Engineer: The target is a CpsD/CapB family tyrosine-protein kinase from a Chloroflexota bacterium: MHQVQSVPWHEVIGINGQFGLPTQVLDACRSTSLRIGGPRLTTVGVTSAIRGEGRSMVAQALALIQANDYRRRVVLLELDLENPALAEQLRLAARPGLAELAQGSSAMSEVLQPFGPRLAAITAGASLPAAGAGILEQLRGGVLRAVQQEADVVVMDLPPLITSPYGRQAAQMAEQLVMVIRAGITPLPRVKEAIDSVSPAPAILLNGVHSSLPRWMQTLLSV

The starting nanobody, numbered sequentially along its chain, is: DVQLQESGGGSVQAGGSLTLSCTASGLMIIFNLLGWYRQAPGKERELIATIAYNGRTNYKDSVQGRFIITRDNTGDNTKSTVTLQMNRLKPEDTAVYYCNTKPGLWSGDTWGQGTRVTVSS

The predicted pose of the binder on its target:
């Protein structure tokens, strides 16, 4: 339970009858949001080097912050086409979603699913693993621009940069990138490889910070 | 933004046919669900048919099998022509017919001016 003395807004924001996100995640995401543009942010991608880093949780937190703190209309867009989880996490329909929008079989109004005040999501939809390149081409060809016209901010839940064949390509669509790292767990060579694979360098968000964090990593956070 | 222009209404005897047309234009029209509503005198406006970019349709039960909606997407994805072929018309089909689209979640619907269809006994 998050009856913490410092962040009451997360306690009043329900997601389809679920409680909000952990206070620590919200606080880190609030700080990150300021660093990447705050109320001027228009498109942000949330990624990681490898799976299991907390990307979807961070993407949801950034969406909540933009909607609640800045009162902006936010679309949370699922681009992890190989391992979609957003529908289950938000208790939304898994389809129609991005795959159906890209194919033309569903319209924008059919794929946008509200999950809170000023918050809507587009799930991956019924994507087959082999369809990812085509969906990314359609995103570049106009689907992303159409999504951007629906909201003040698009938050993209991206696939991982290293372990997904589509990671770098999907990341190129975001104006700002946030890379989630499990502090003390994610292998440092993987982190470096991921940072080096994108330009400009992503904003770093550490998940699971504890007192044993190496000094050099603490310094990286201050950049 | 989306612009809708309707045509094709008029009067016909019961059992006859009419074709309505709607030209929809907009920068991202291919992502818009397009459709037809109707409003009979003294009644609420009701949805009768929709069509997505790739031709997927949905019909109200009372017109299923008699009405055919089609969509022709021309040019570079900025124009669609939606056609409603209305067959075996009944006096109950008398209404003002409106072309409609809803571009997304937070925008209101876009409506044509309406075209009157009268089916006489």
């Amino acid at each position: 339970m998050h009856q913490v003395q410092s962040v009451p807004w997360h306690e009043v924001i329900g997601i389809n009858g679920q409680f909000g996100l952990p206070t620590q995640v919200l606080d880190a995401c609030r700080s990150t949001s300021l660093r990447i543009g705050g109320p001027r942010l228009t498109t942000v991608g949330v990624t990681s080097a490898i799976r299991g880093e907390g990307r979807s949780m961070v993407a949801q937190a950034l969406a909540l912050i933009q909607a609640n703190d800045y009162r902006r209309r936010v679309v949370l867009l699922e681009l992890d086409l190989e391992n979609p989880a957003l529908a289950e996490q938000l208790r939304l329909a898994a389809r129609p979603g991005l795959a159906e929008l890209a194919q033309g079989s569903s319209a924008m109004s059919e794929v946008l699913q509200p999950f809170g005040p000023r918050l809507a999501a587009i799930t991956a939809g019924a994507s087959l693993p082999a369809a990812g390149a085509g969906i990314l081409e359609q995103l570049r060809g106009g689907v992303l621009r159409a999504v951007q016209q629906e909201a003040d901010v698009v938050v993209m839940d991206l696939p991982p940069l290293i372990t997904s064949p589509y990671g770098r390509q999907a990341a190129q669509m975001a104006e700002q990138l946030v890379m989630v790292i499990r502090a003390g767990i994610t292998p440092l060579p993987r982190v470096k490889e991921a940072i080096d694979s994108v330009s400009p360098a992503p904003a770093i968000l550490l998940n699971g910070v504890h007192s044993s964090l190496p000094r050099w990593m603490q310094t990286l956070l201050s950049v | 933004d989306v612009q809708l222009q309707e045509s094709g209404g008029g009067s016909v005897q019961a059992g006859g046919s009419l074709t309505l047309s709607c030209t929809a234009s907009g920068l991202m029209i291919i992502f818009n669900l397009l459709g037809w509503y109707r409003q009979a005198p003294g009644k609420e406006r009701e949805l009768i048919a929709t069509i997505a970019y790739n031709g997927r349709t949905n019909y109200k039960d009372s017109v299923q099998g008699r009405f055919i909606i089609t969509r022709d997407n021309t040019g570079d994805n900025t124009k669609s022509t939606v056609t409603l072929q209305m067959n075996r018309l009944k006096p109950e089909d008398t209404a003002v017919y409106y072309c409609n689209t809803k571009p997304g979640l937070w925008s209101g619907d876009t409506w044509g001016q309406g075209t009157r269809v009268t089916v006489s006994s």

Analyst: Every structure and binding outcome here is computed, and nothing is measured.

Engineer: Is the binder variant Phe31Trp/Leu33Ile worth synthesizing for tighter binding?

Analyst: No, it is predicted to bind far worse. In the starting CDR1, Phe31 nestles against target Leu101, Gly142, Val143 and Ala146, while Leu33 meets target Ala107 and Glu110. The variant cannot be placed reliably. Tryptophan may be too bulky for that hydrophobic patch, though isoleucine could share the blame.

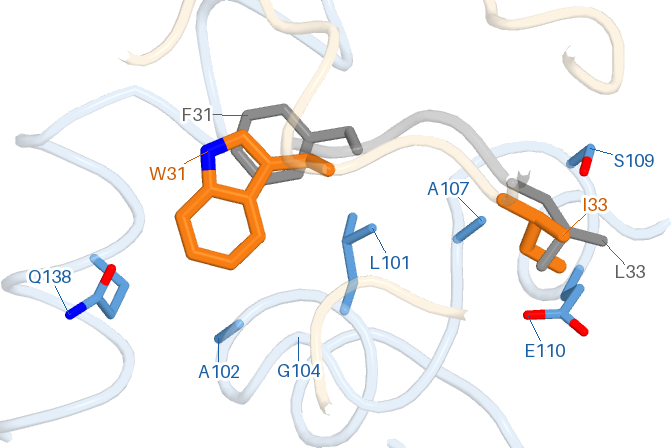
Phe31Trp/Leu33Ile overlaid on the earlier pose near target Leu101, Ala107 and Glu110, with old side chains gray, new ones orange and target residues blue. Here and below, any dashes link polar atoms that lie close in one sampled model; some don't hold up in repeat predictions, and the text doesn't count them.

Engineer: If Phe31Tyr/Pro103Asn were the only difference, would binding remain the same?

Analyst: No, predicted binding increases, making this the working design. Tyr31 keeps phenylalanine's packing and its backbone hydrogen bond with target Met108, and adds a hydrogen bond to the target's Val143 backbone. CDR3 position 103 only grazes the target either way, so the hydroxyl is the likelier cause, though it is not isolated.

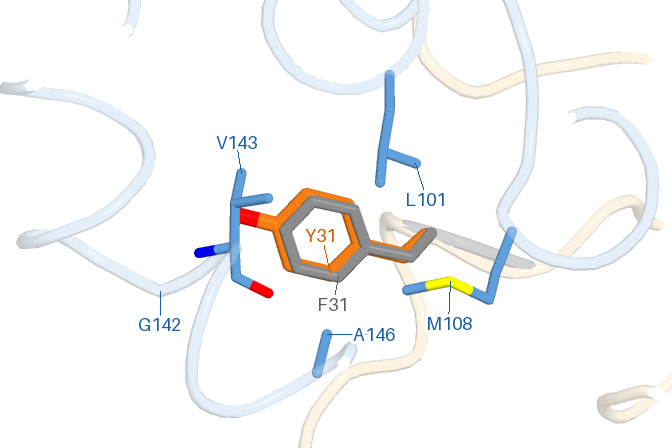
Phe31Tyr beside target Leu101, Met108, Val143 and Ala146.

Engineer: Does Met28Asp/Tyr31Phe/Leu105Ile leave binding intact?

Analyst: No, it impairs modelled binding. In CDR1, Asp28 trades methionine's packing against target Arg145 and Ala146 for a salt bridge to that arginine, and Phe31 loses the hydroxyl's bond. In CDR3, Ile105 keeps target Leu112 but loses Pro114, while binder Trp106 leaves target Val75 and Ala151. The salt bridge apparently cannot repay these losses.

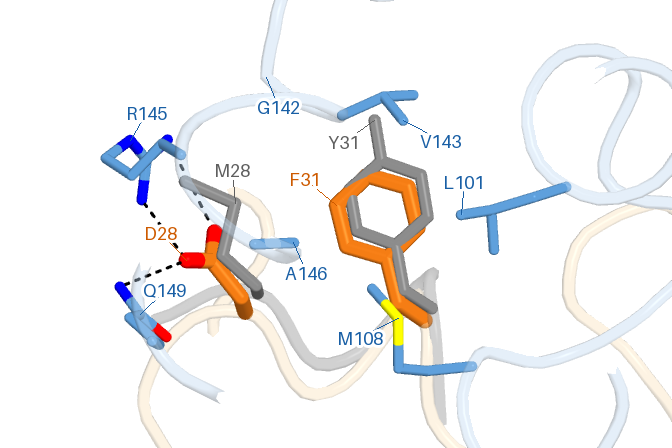
Met28Asp/Tyr31Phe beside target Val143, Arg145 and Ala146.

Engineer: True or false: Met28Val/Lys102Thr/Leu105Phe strengthens binding.

Analyst: False; predicted binding gets weaker. Val28 retains methionine's partners, CDR3's Thr102 rests against target Ser109, which lysine only brushes, and Phe105 adds target Ala120. Binder Trp106 also gains target Leu119, so the contacts do not explain the decline.

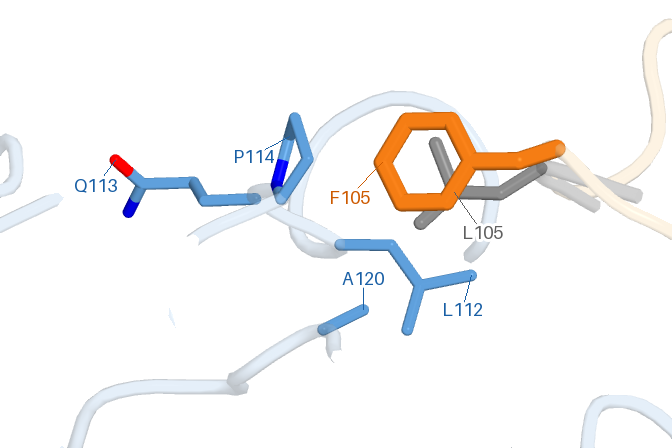
Leu105Phe beside target Leu112, Pro114 and Ala120.

Engineer: Good or bad for binding: Ala52Asn/Asn54Tyr/Gly108Ser?

Analyst: Bad, with a large predicted loss. In CDR2, Asn52 gains a hydrogen bond to the target's Ser105 backbone, but Tyr54 swaps a backbone pairing with target Gly104 for a bond to the Gln103 backbone. Binder Tyr53 leaves target Gly104, and binder Tyr31 loses its bond to target Val143. CDR3 position 108 makes no lasting contact, so a poorer CDR2 fit seems plausible.

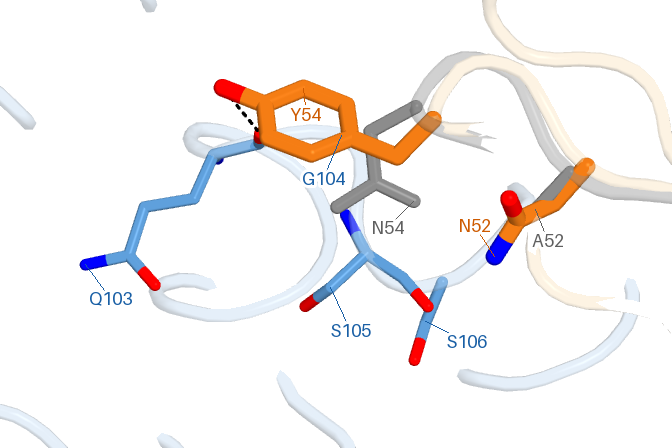
Ala52Asn/Asn54Tyr beside target Gln103, Gly104 and Ser105.

Engineer: Weaker or stronger: the binder with Met28Ser/Asn58Phe?

Analyst: Weaker, by prediction. Ser28 keeps target Ala146 and hydrogen-bonds to Gln149, but gives up packing against Arg145. A short polar side chain may cover this helix poorly. CDR2 position 58 has no stable contact either way, though it could act indirectly.

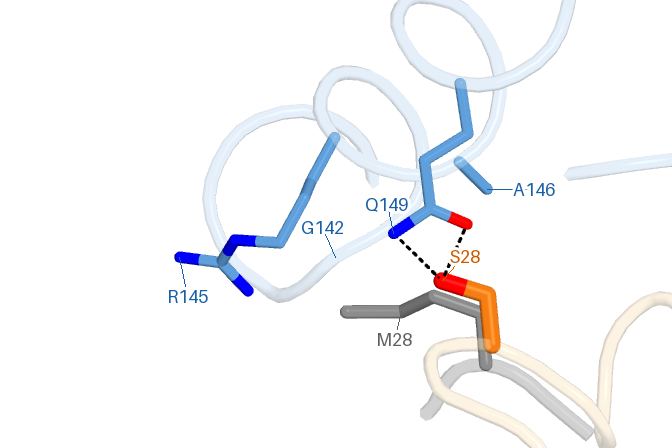
Met28Ser beside target Arg145, Ala146 and Gln149.

Engineer: Is Ala52Pro/Gly108Pro worth synthesizing for tighter binding?

Analyst: Yes, likely: predicted binding improves, and this becomes the working design. Where alanine skims the target loop, Pro52 sits against its Ser105 and Ser106. Binder Asn54 and Arg56 lose contacts with that Ser105, and Arg56 loses a salt bridge to target Glu110. Binder Pro108 has no steady partner. Proline restricts backbone motion, so either substitution might help by stiffening its loop.

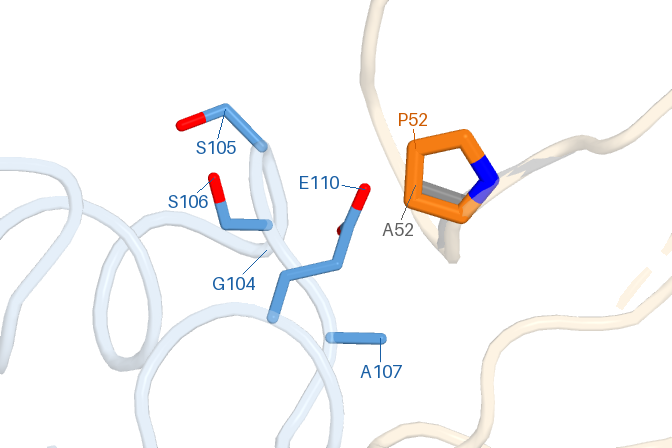
Ala52Pro beside target Ser105, Ser106 and Glu110.

Engineer: With Tyr31Phe/Leu105Trp as the only difference, would binding stay the same?

Analyst: No, it is expected to decrease. Phe31 again lacks the bond to target Val143, Trp105 keeps target Pro114 but loses Leu112, and binder Trp106 loses target Ala151. Either the missing hydroxyl or the bulkier ring could be responsible.

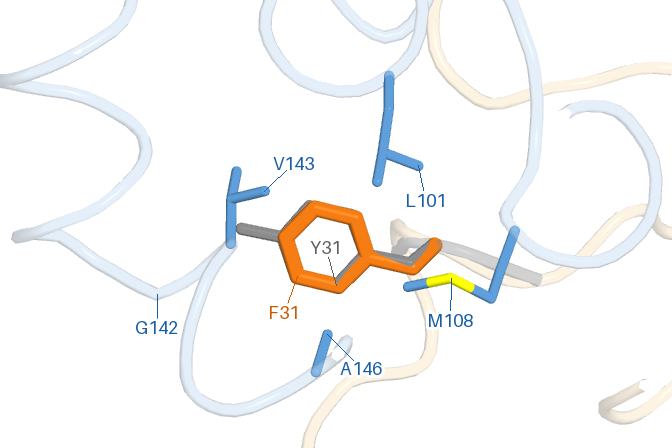
Tyr31Phe beside target Leu101, Met108 and Val143.

Engineer: Does Gly55Asn/Thr57Ala/Asn103Pro leave binding intact?

Analyst: Yes, and predicted binding improves, so the working design takes all three. CDR2's Asn55 and Ala57 make no persistent contact, and the restored Pro103 only grazes the target. Their predecessors also make little or none, suggesting an effect on loop shape. Binder Tyr53 and Leu105 gain backbone hydrogen bonds to target Gly104 and Glu150 respectively, and binder Arg56 meets target Ser105. Meanwhile, binder Tyr31 and Trp106 stop packing against target Leu101 and Glu150 respectively.

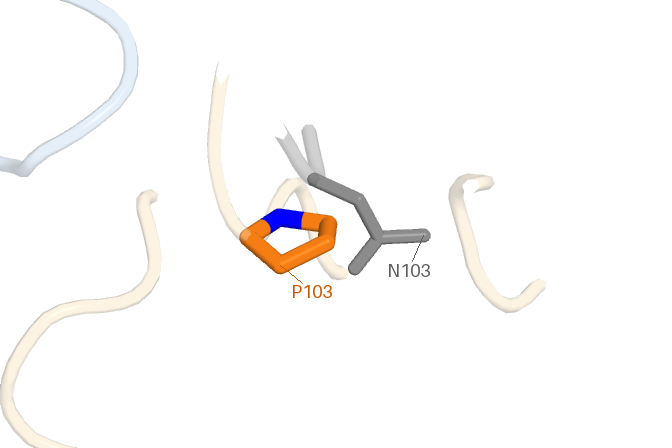
Asn103Pro, with no target residue near enough to draw.

Engineer: True or false: Tyr31Glu/Leu33Phe/Leu105Met strengthens binding.

Analyst: False; modelled binding gets much weaker, with no dependable bound arrangement. Glutamate would put a charge where Tyr31 covers target Val143 and Ala146, which is probably costly. Both replaced leucines also supply packing, so the cause remains open.

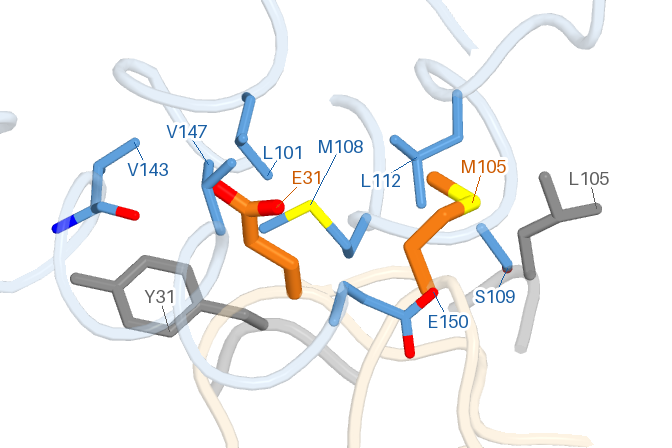
Tyr31Glu/Leu105Met overlaid on the earlier pose near target Leu101, Leu112 and Val143.

Engineer: Good or bad for binding: Leu33Gly/Leu105Arg/Ser107Glu?

Analyst: Very bad, according to the prediction. Gly33 has no side chain to cover target Ala107 and Glu110, whereas Arg105 keeps leucine's contacts. In CDR3, Glu107 exchanges serine's hydrogen bonds to target Glu150 for a salt bridge with Arg73. Packing is gained and lost elsewhere, and binder Tyr53 loses its backbone bond. The gap at 33 and the missing hydrogen bonds may outweigh the new charge pair.

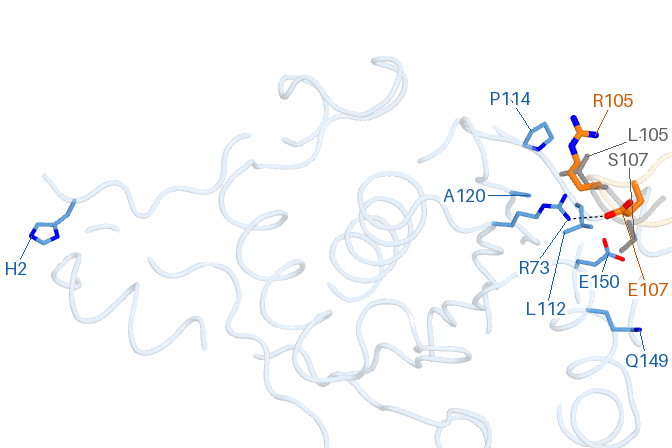
Leu105Arg/Ser107Glu beside target Arg73, Leu112, Pro114 and Glu150.

Engineer: Weaker or stronger: the binder with Leu105Gln/Trp106Tyr?

Analyst: Far weaker in the prediction, which finds no convincing complex. In the working design, Trp106 spreads across target Arg73, Val74, Val75, Arg118, Leu119 and Ala120, while Leu105 covers target Leu112 and Pro114. A smaller ring and a polar amide may match this broad surface poorly.

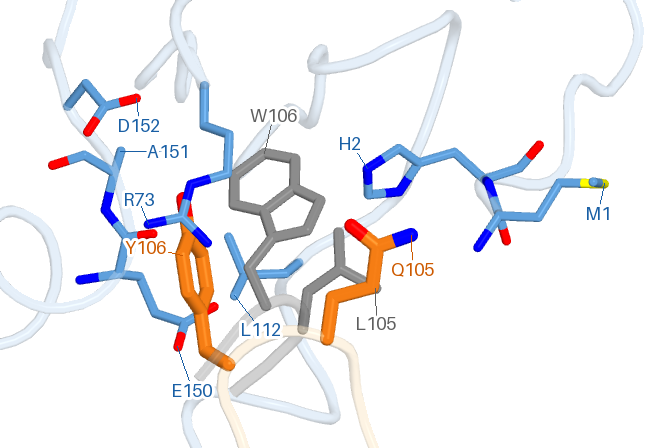
Leu105Gln/Trp106Tyr overlaid on the earlier pose near target Arg73, Leu112 and Glu150.

Engineer: Is Tyr31Leu/Lys102Tyr worth synthesizing for tighter binding?

Analyst: No, it is expected to bind much worse, and its placement is uncertain. Leucine is hydrophobic but lacks the flat ring and hydroxyl that Tyr31 presents to target Val143. Replacing flexible Lys102 with tyrosine might also crowd target Ser109.

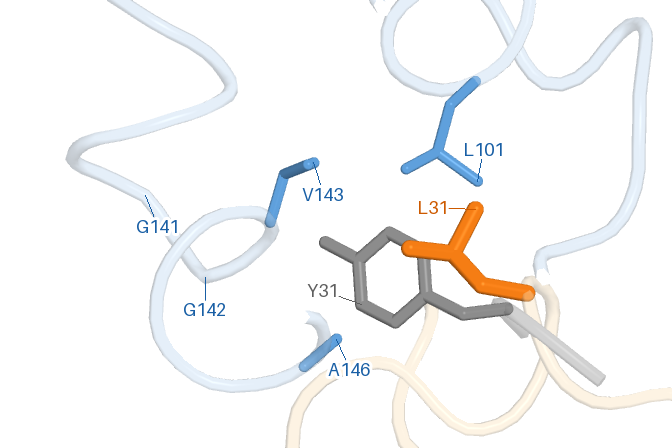
Tyr31Leu beside target Leu101, Val143 and Ala146.

Engineer: If only Tyr31Arg/Leu33Asp changed, would binding remain the same?

Analyst: No, computed binding falls sharply, leaving no trustworthy pose. Arginine would bring charge to Tyr31's nonpolar patch, and aspartate would replace leucine's packing with an acid beside target Glu110. Both the cost of shedding water and charge repulsion are plausible causes.

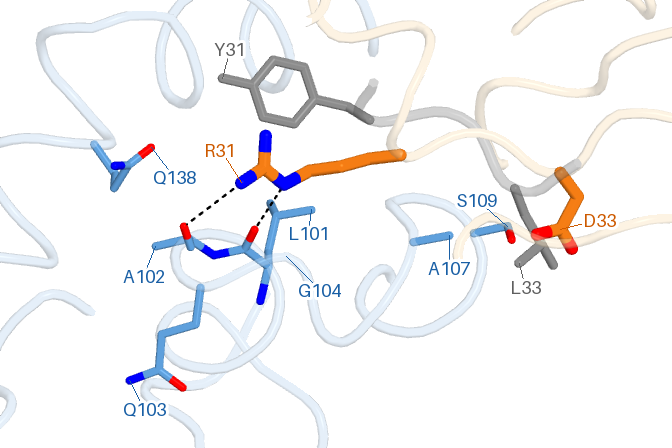
Tyr31Arg/Leu33Asp beside target Leu101, Ala107 and Ser109.

Engineer: Does Gly104Tyr/Trp106Val/Ser107Ala leave binding intact?

Analyst: No, predicted binding is severely impaired, and no clear docking emerges. Valine lacks Trp106's reach, and alanine removes the Ser107 hydroxyl that bonds to target Glu150. CDR3's Gly104 lightly touches target Met108, Ser109, Leu112 and Glu150, where tyrosine may not fit.

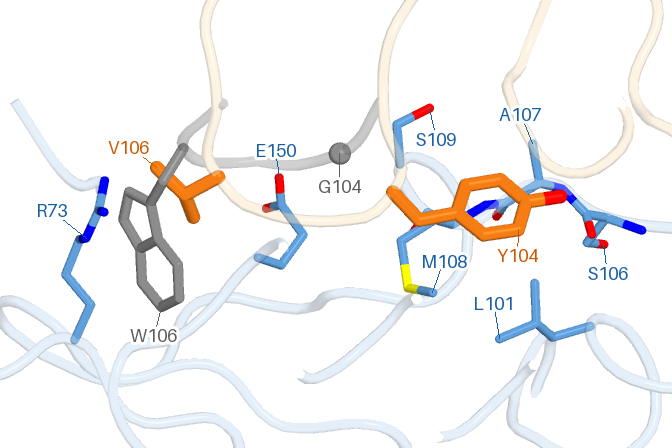
Gly104Tyr/Trp106Val overlaid on the earlier pose near target Arg73, Met108 and Glu150.

Engineer: Which design comes out best overall?

Analyst: The one carrying Phe31Tyr/Ala52Pro/Gly55Asn/Thr57Ala/Gly108Pro, which has a confidently modelled interface and is predicted to bind far better than the start: DVQLQESGGGSVQAGGSLTLSCTASGLMIIYNLLGWYRQAPGKERELIATIPYNNRANYKDSVQGRFIITRDNTGDNTKSTVTLQMNRLKPEDTAVYYCNTKPGLWSPDTWGQGTRVTVSS

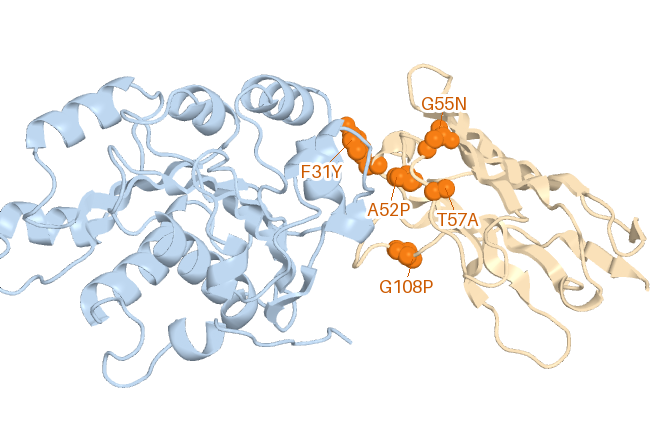
The final complex, with the target pale blue, the binder pale orange and side chains differing from the start as orange spheres.

Engineer: What does this target want from a binder?

Analyst: In CDR1, the predictions favor tyrosine at 31, covering the helical patch around target Val143 and bonding to its backbone. Flanking it, Met28 lies against target Arg145 and Ala146, and Leu33 against target Ala107 and Glu110. In CDR2, they favor compact Pro52 against the target loop, with binder Tyr53 and Asn54 pairing their backbones with target Gly104. In CDR3, they favor Leu105 and the broad Trp106 ring over the target's strands, with small, polar Ser107 bonding to target Glu150.

They argue against charged residues, leucine or tryptophan at binder position 31, replacing Leu33, shortening Met28, shrinking Trp106, and trading packing or hydrogen bonds for salt bridges. Every variant combines substitutions, so each single-position preference remains an inference.